# Side-chain preferences at a minibinder interface with acylphosphatase

The surface of acylphosphatase considered here consists largely of loops, including a stretch near the C-terminus, bordered by helix and strand residues. A helical minibinder of 76 residues is modelled against it.

Target sequence: MTTNNNGQAEERRAKTVRVLIKGRIQGVFYRNWTVENARELGMNGWVRNRRDGSVEALFSGDTQLVDRMVEKCRCGPNGASVTGVQVHPSSETAGDGFQKKPTL

Starting binder sequence: NGPPLINRRELEEYVALVRSLGLTTQQRKMAIDLLEDALAGDPQEGEARFLVGQIKNPRDREEIRKMFTEIFARAQ

Co-folded model of the target and the binder:
């Protein structure tokens, strides 16, 4: 009896990750690029510059689309030089939509 | 995080100034984005310096530099 196969599907439906992007990425519209791409993929969350030169983001949405968004972050927009992307699971509640947040 | 440095009417006026200059499409978009950051209370002084540094025409460069210097002075 295949019970709760829906439970396995529910585990794949959505996830939330916090991502830290490093490199020469501020000053090349990385945040604006992130907003556009995240919205295209239906992500909720946010992106912000950090004062140490990194960019931090929260992506919440369909698991496969979150993974695709993270893959896109490894390249970024033209002009970006991404040297590292760290991905951490998160339980933070994302609001509706995807926005820029103030620099932290 | 901080209070807005400009209001929406000022944003429209600064955008008109930006559009009056001989900036490239990318430089214009960068300038407008920075103005929107200032409206949101998140001034990005480093990005403004980067933009100023890539503008080749000295008159346009000085206009952009003066604009952001004035705006950022409102933060303190």
């Amino acid at each position: 009896m295949t019970t709760n196969n829906n439970g396995q599907a529910e585990e794949r439906r959505a996830k939330t990750v916090r991502v830290l992007i490093k490199g020469r990425i501020q000053g090349v519209f990385y945040r604006n690029w992130t907003v556009e791409n995240a919205r295209e993929l239906g992500m909720n969350g946010w992106v912000r510059n950090r004062r140490d030169g990194s960019v931090e983001a929260l992506f919440s949405g369909d698991t496969q689309l979150v993974d695709r968004m993270v893959e896109k972050c490894r390249c970024g927009p033209n002009g970006a030089s991404v040297t590292g992307v760290q991905v951490h699971p998160s339980s933070e509640t994302a609001g509706d939509g995807f926005q820029k947040k103030p620099t932290l | 995080n901080g209070p807005p440095l400009i209001n929406r009417r000022e944003l429209e006026e600064y955008v008109a100034l930006v559009r009056s200059l001989g900036l490239t499409t990318q430089q214009r978009k960068m300038a407008i984005d920075l103005l929107e950051d200032a409206l949101a209370g998140d001034p990005q002084e480093g990005e403004a310096r980067f933009l100023v540094g890539q503008i080749k025409n000295p008159r346009d460069r000085e206009e952009i530099r003066k604009m952001f210097t004035e705006i950022f002075a409102r933060a303190q």

All structures and binding effects described here come from computation rather than measurement. Each variant is made from, and compared with, the best design so far, termed the incumbent. Mutations always refer to the binder.

## Binder helices 2 and 3

With M30L in helix 2 and E47Y in helix 3, predicted affinity falls. Neither this variant nor the starting design can be placed reliably on the target, so contacts offer no explanation, and the effects of the two mutations cannot be separated.

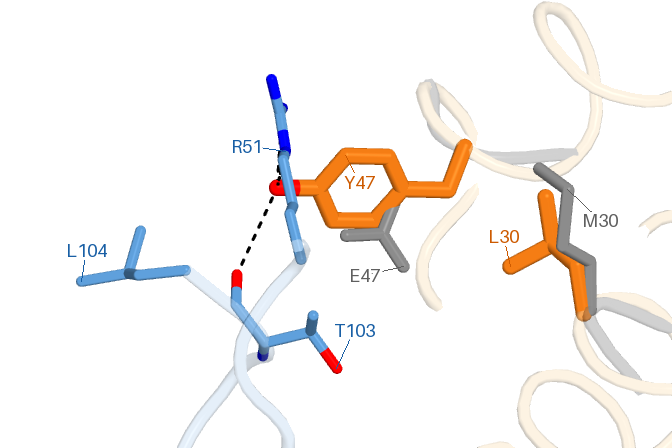
M30L and E47Y near target Arg51, Thr103 and Leu104, with the old binder overlaid on the new pose; old side chains are gray, new ones orange and target residues blue. These views use one predicted model apiece and draw its polar contacts as dashes; the description keeps to bonds found in a majority of the models.

Compared with the incumbent, F50T is computed to bind about equally well. It exchanges an aromatic ring in helix 3 for a small polar group, but the binding geometry remains uncertain, and the starting design is retained.

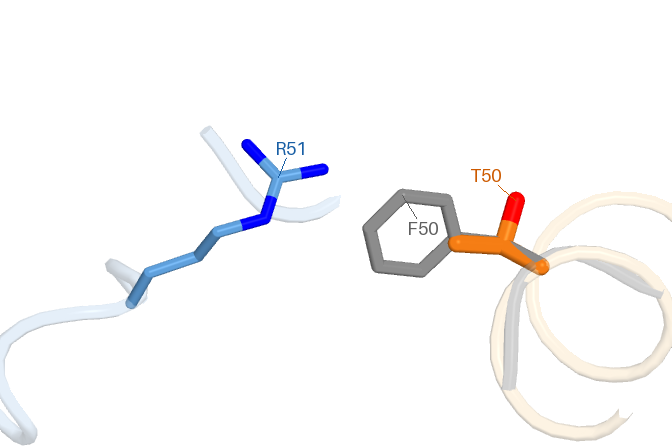
F50T near target Arg51, with the old binder overlaid on the new pose.

The E47H variant underperforms the incumbent in predicted binding. An imidazole replaces the carboxylate, again without a dependable model of the complex to account for the loss.

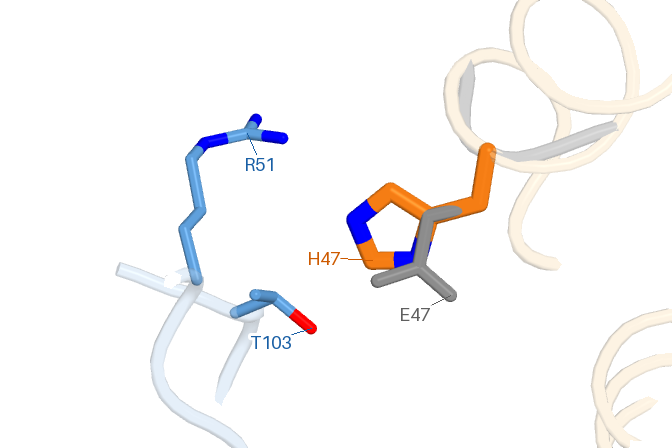
E47H near target Arg51 and Thr103, with the old binder overlaid on the new pose.

M30Q improves predicted binding and is carried forward. The binder now adopts a well-defined orientation, with its Gln30 resting against target Phe29. Glutamine has roughly the reach of methionine but ends in a polar amide, which may better suit a partly exposed position beside the ring.

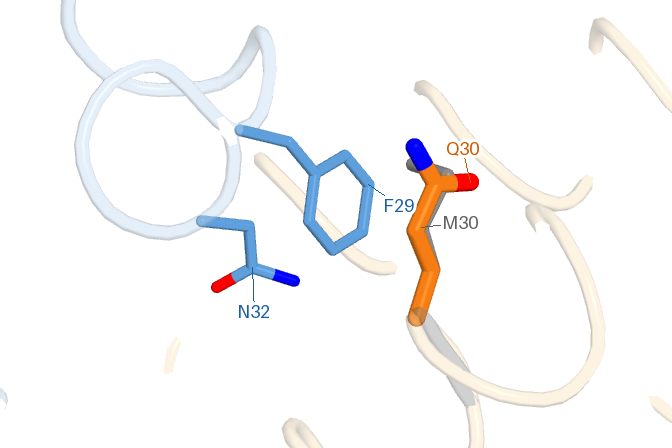
M30Q beside target Phe29 and Asn32, with the old binder overlaid on the new pose.

## Around target Phe29 and Arg31

With D33Q and E47T, predicted affinity falls sharply. In the incumbent, binder Asp33 touches and hydrogen-bonds to target Asn32, while binder Glu47 lies against target Gly27 and Phe29 and forms a salt bridge with Arg31. The variant lacks both carboxylates and has no reliable placement, although either mutation could be responsible.

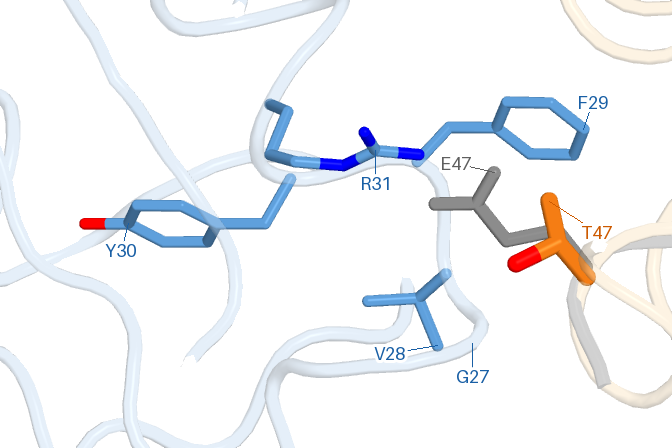
E47T beside target residues Gly27 to Arg31, with the variant overlaid on the earlier pose.

Relative to the incumbent, E47D is predicted to bind far better, and it is adopted. Binder Asp47 keeps the contacts with target Gly27 and Phe29, but trades the Arg31 salt bridge for hydrogen bonds to the backbone of Val28 and Phe29. Shortening the side chain by one methylene probably positions the carboxylate to accept bonds from the loop's amides. Binder Asp42 now pairs with target Arg31, while binder Gln44 loses its contacts with target Arg31 and Asn49.

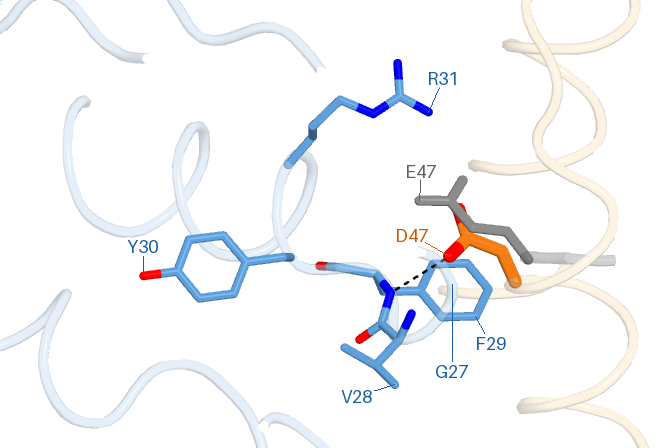
E47D beside target Gly27, Val28, Phe29, Tyr30 and Arg31.

The D42R variant falls far short of the incumbent in computed affinity. Asp42, in a binder loop, gives up its salt bridge with target Arg31, and the arginine finds no lasting partner. A positive charge is plausibly unwelcome beside target Arg31 and Lys101, and a new hydrogen bond from binder Gln44 to target Arg31 does not compensate.

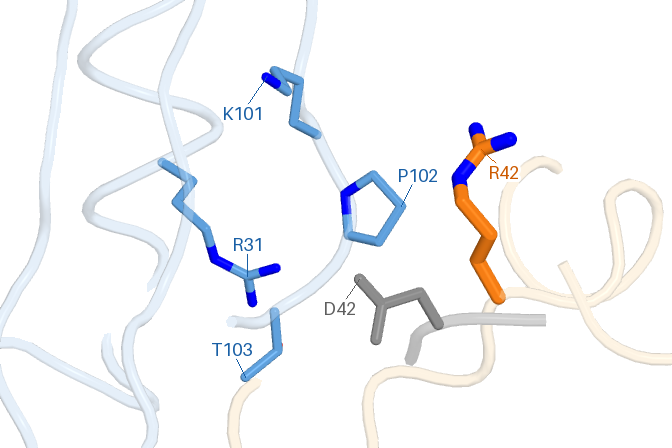
D42R near target Arg31, Lys101, Pro102 and Thr103.

Together, Q30N and D47E greatly weaken predicted binding. Binder Asn30 still meets target Phe29, whereas binder Glu47 recovers the salt bridge with target Arg31 and forfeits the backbone hydrogen bonds. Position 47 is the likelier cause, since the opposite mutation alone gives a large gain.

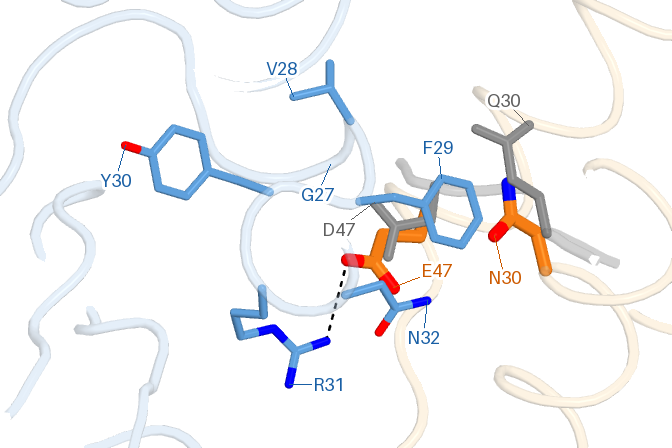
Q30N and D47E beside target residues Gly27 to Asn32.

## The periphery of the binding site

With N1Q and Q30N, predicted affinity rises, and both mutations join Asp47 in the new incumbent. Binder residue 1 contacts target Pro102, and binder residue 30 target Phe29, before and after the change, while binder Asp42 loses its salt bridge with target Arg31. These contacts do not explain the gain, and neither mutation can be credited alone.

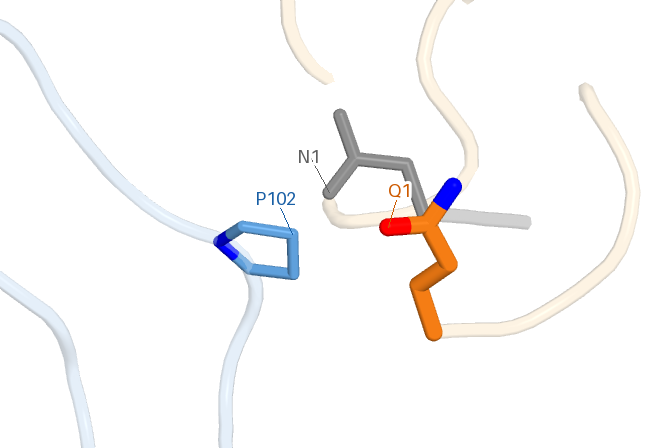
N1Q beside target Pro102.

Against this incumbent, the pair Q26E and K29L is computed to bind far worse. Target Glu36 loses its hydrogen bond with binder Gln26 and its salt bridge with binder Lys29, and neither replacement engages the target consistently. Setting an acid near Glu36 while removing its positive partner is probably unfavorable. The binder's packing also changes elsewhere, with losses at target Asn32 and Gly79 and gains at Arg31 and Thr103.

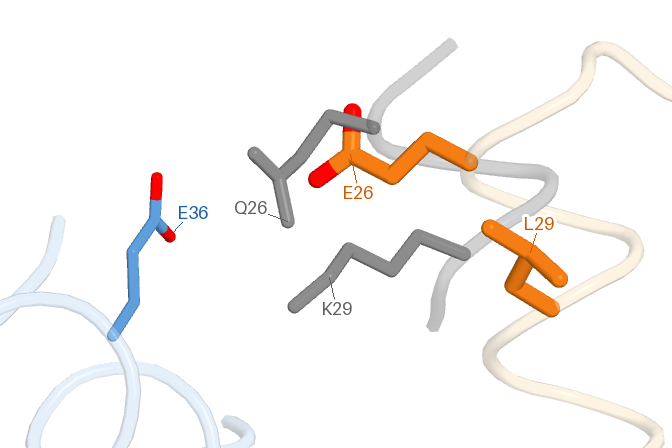
Q26E and K29L near target Glu36.

The K66R variant roughly matches the incumbent in predicted binding and is not retained. Neither lysine nor arginine at this position in binder helix 4 makes a persistent target contact, consistent with a charge-preserving exchange away from the interface.

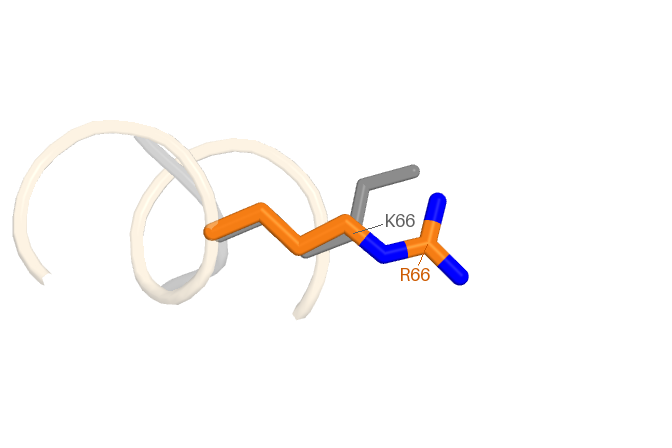
K66R, with no target residue close enough to be drawn.

D42I severely weakens predicted binding. In the incumbent, binder Asp42 hydrogen-bonds to the backbone and side chain of target Thr103, whereas isoleucine only leans on target Pro102. The salt bridge from binder Asp37 to target Arg31 also disappears. Nonpolar contact thus seems a poor substitute for hydrogen bonding to the target's tail.

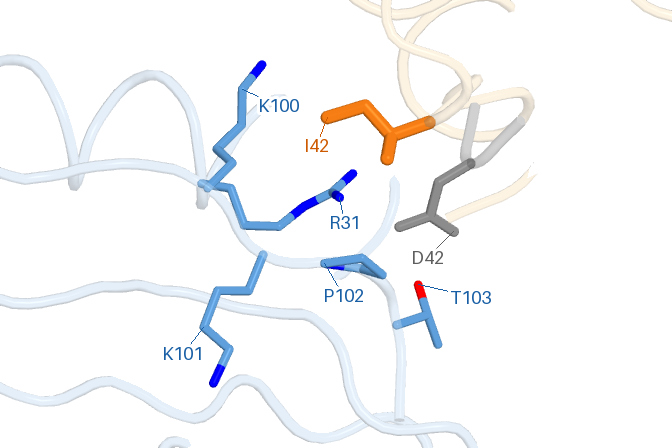
D42I near target Arg31 and residues Lys100 to Thr103.

## The target's Phe29 loop and its surroundings

With N30D, predicted affinity falls. Binder residue 30 keeps nearly the same shape and remains against target Phe29, and binder Asp42 even regains its salt bridge with target Arg31. No lost contact at position 30 explains the result; the cost may lie in partly shielding a negative charge from water beside an aromatic ring.

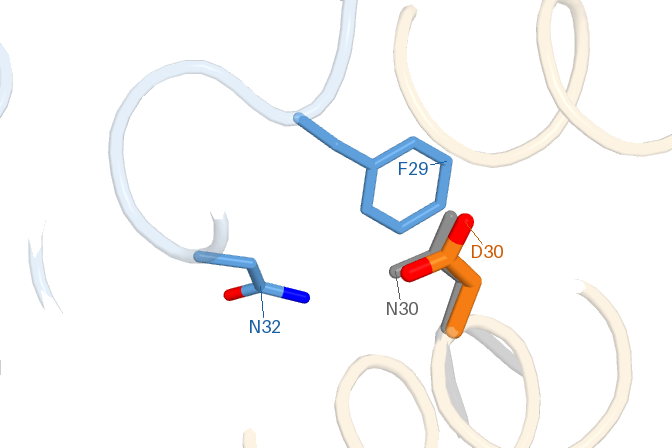
N30D beside target Phe29 and Asn32.

Compared with the incumbent, F50L is expected to bind far worse. Binder Phe50 spans target Val28, Phe29 and Gly79, bridging two loops, while leucine no longer reaches Gly79. Hydrophobicity alone appears insufficient in this pose, suggesting that the length and flat face of the ring matter.

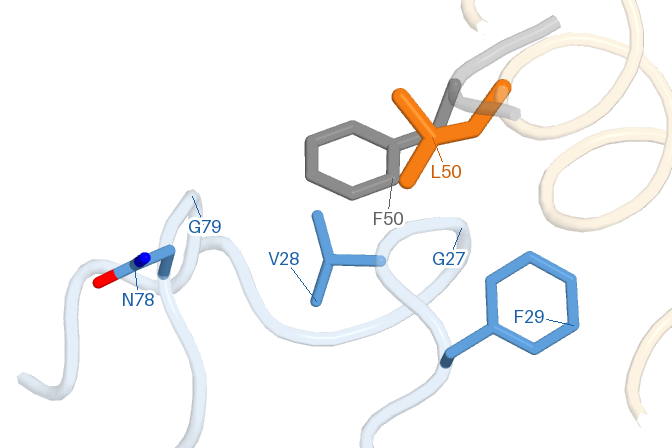
F50L among target Gly27, Val28, Phe29, Asn78 and Gly79.

The D47V variant trails the incumbent by a wide margin in predicted affinity. In the incumbent, binder Asp47 combines its hydrogen bonds to the target backbone with a salt bridge to target Arg31. A valine side chain can supply neither interaction, which may be why the complex can no longer be modelled with confidence.

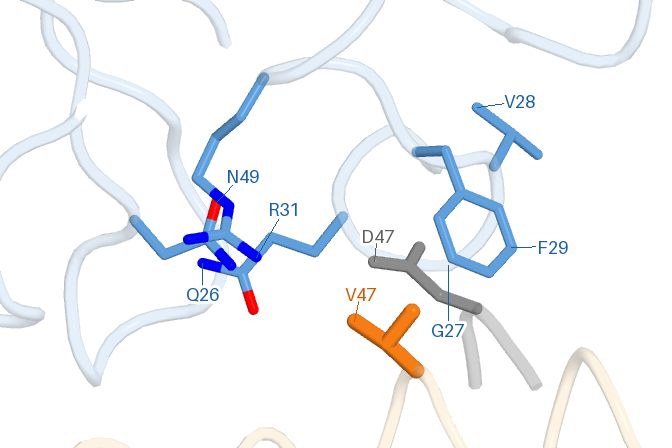
D47V near target residues Gln26 to Phe29, Arg31 and Asn49.

F50Q greatly weakens computed binding. Binder Gln50 touches target Val28 and hydrogen-bonds to its backbone, but the ring's contacts with target Phe29 and Gly79 are gone. The polar bond apparently cannot repay the lost packing. The earlier tolerance of F50T may reflect a binder that had no settled interface to disrupt.

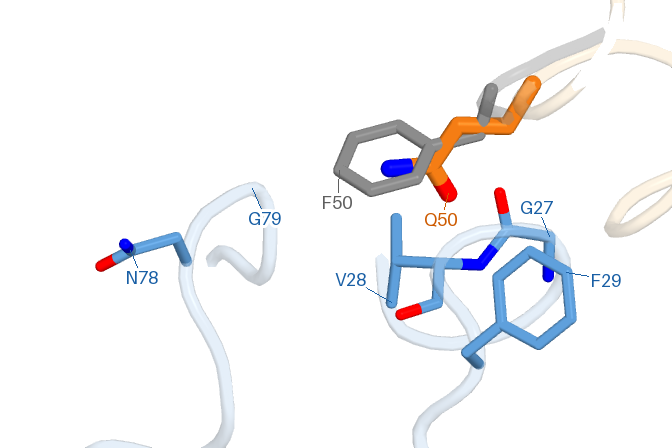
F50Q among target Gly27, Val28, Phe29, Asn78 and Gly79.

With D37Q and G46Y, predicted affinity drops steeply, and the binder's placement becomes uncertain. Binder Asp37 otherwise forms salt bridges with target Arg31 and Lys100, and binder Gly46 grazes target Gly27. Lost charge pairing, crowding by the tyrosine, or both could account for the result.

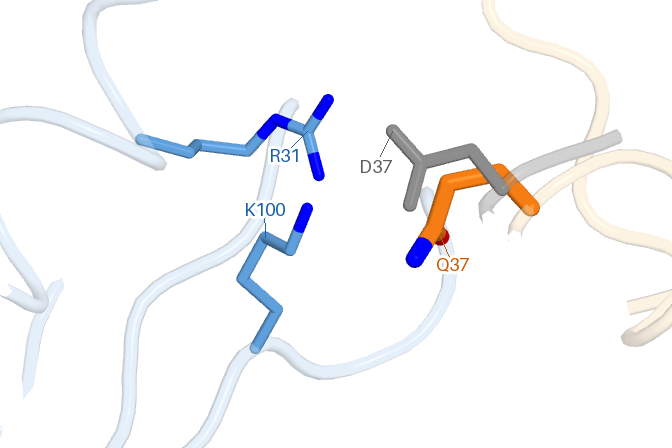
D37Q near target Arg31 and Lys100.

Relative to the incumbent, D47P is predicted to bind far worse. The aspartate's hydrogen bonds and salt bridge give way to glancing contacts with target Gln26, Gly27 and Asn49. The binder shifts, drawing its Phe50 away from target Phe29 and Gly79 and its Leu51 away from Phe29. Besides lacking a carboxylate, proline may distort helix 3.

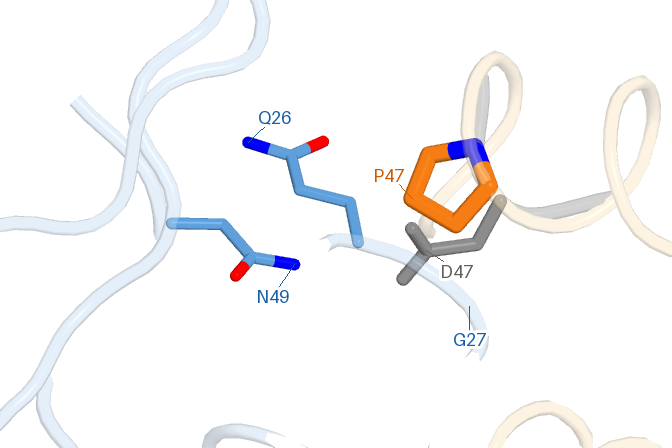
D47P near target Gln26, Gly27 and Asn49, with the old binder overlaid on the new pose.

## The target's C-terminal tail

The D42N variant greatly underperforms the incumbent in modelled binding. Although similar in size to aspartate, binder Asn42 loses the hydrogen bonds to target Thr103 and only brushes that residue and Pro102. As with D42I, binder Asp37 loses its salt bridge to target Arg31, and binder Asp33 its packing against target Asn32. The arginine, isoleucine and asparagine results together suggest that position 42 needs the carboxylate itself.

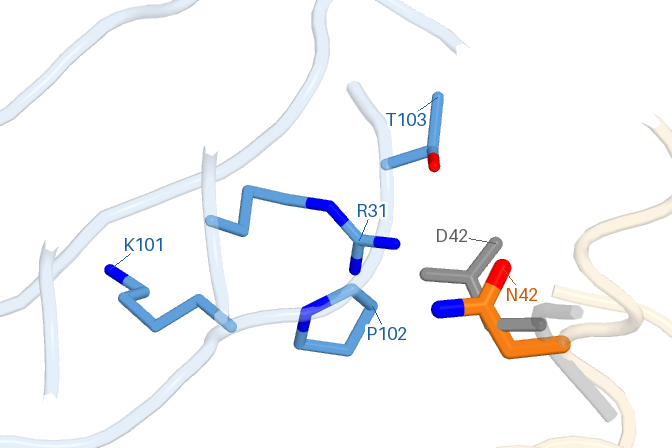
D42N near target Arg31, Lys101, Pro102 and Thr103.

## The interface as a whole

The best design of the series carries N1Q, M30N and E47D. It is predicted to bind far better than the starting design, and its interface is modelled with confidence.

Final binder sequence: QGPPLINRRELEEYVALVRSLGLTTQQRKNAIDLLEDALAGDPQEGDARFLVGQIKNPRDREEIRKMFTEIFARAQ

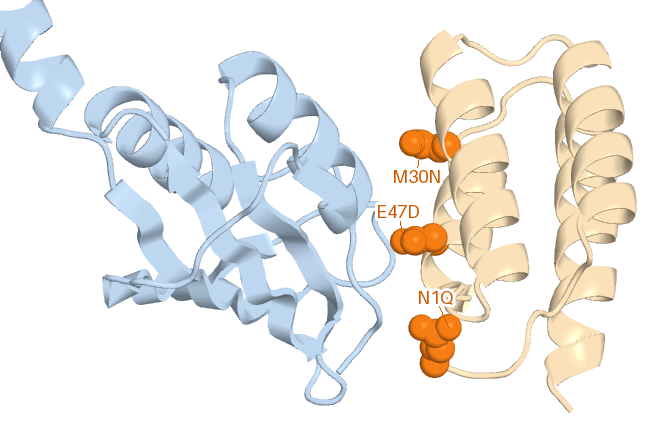
The final complex, with the target pale blue, the binder pale orange and side chains that differ from the start shown as orange spheres.

The predictions favor a binder centered on the target's Gly27 to Phe29 loop. Position 47 is best served by aspartate, which bonds to the loop backbone while pairing with target Arg31, and position 50 by an aromatic ring that reaches target Gly79. Binder Leu34, Leu51 and a neutral amide at position 30 complete the surroundings of target Phe29.

Around this center, the models favor complementary polar groups: binder Asp42 for target Thr103, binder Asp37 for target Arg31 and Lys100, binder Asp33 for target Asn32, and binder Gln26 and Lys29 for target Glu36. Of these, only Asp42 is tested by single mutations. The predictions disfavor a longer or uncharged side chain at binder position 47, a smaller or polar one at 50 once the interface is formed, a negative charge at 30, and loss of the carboxylate at 42.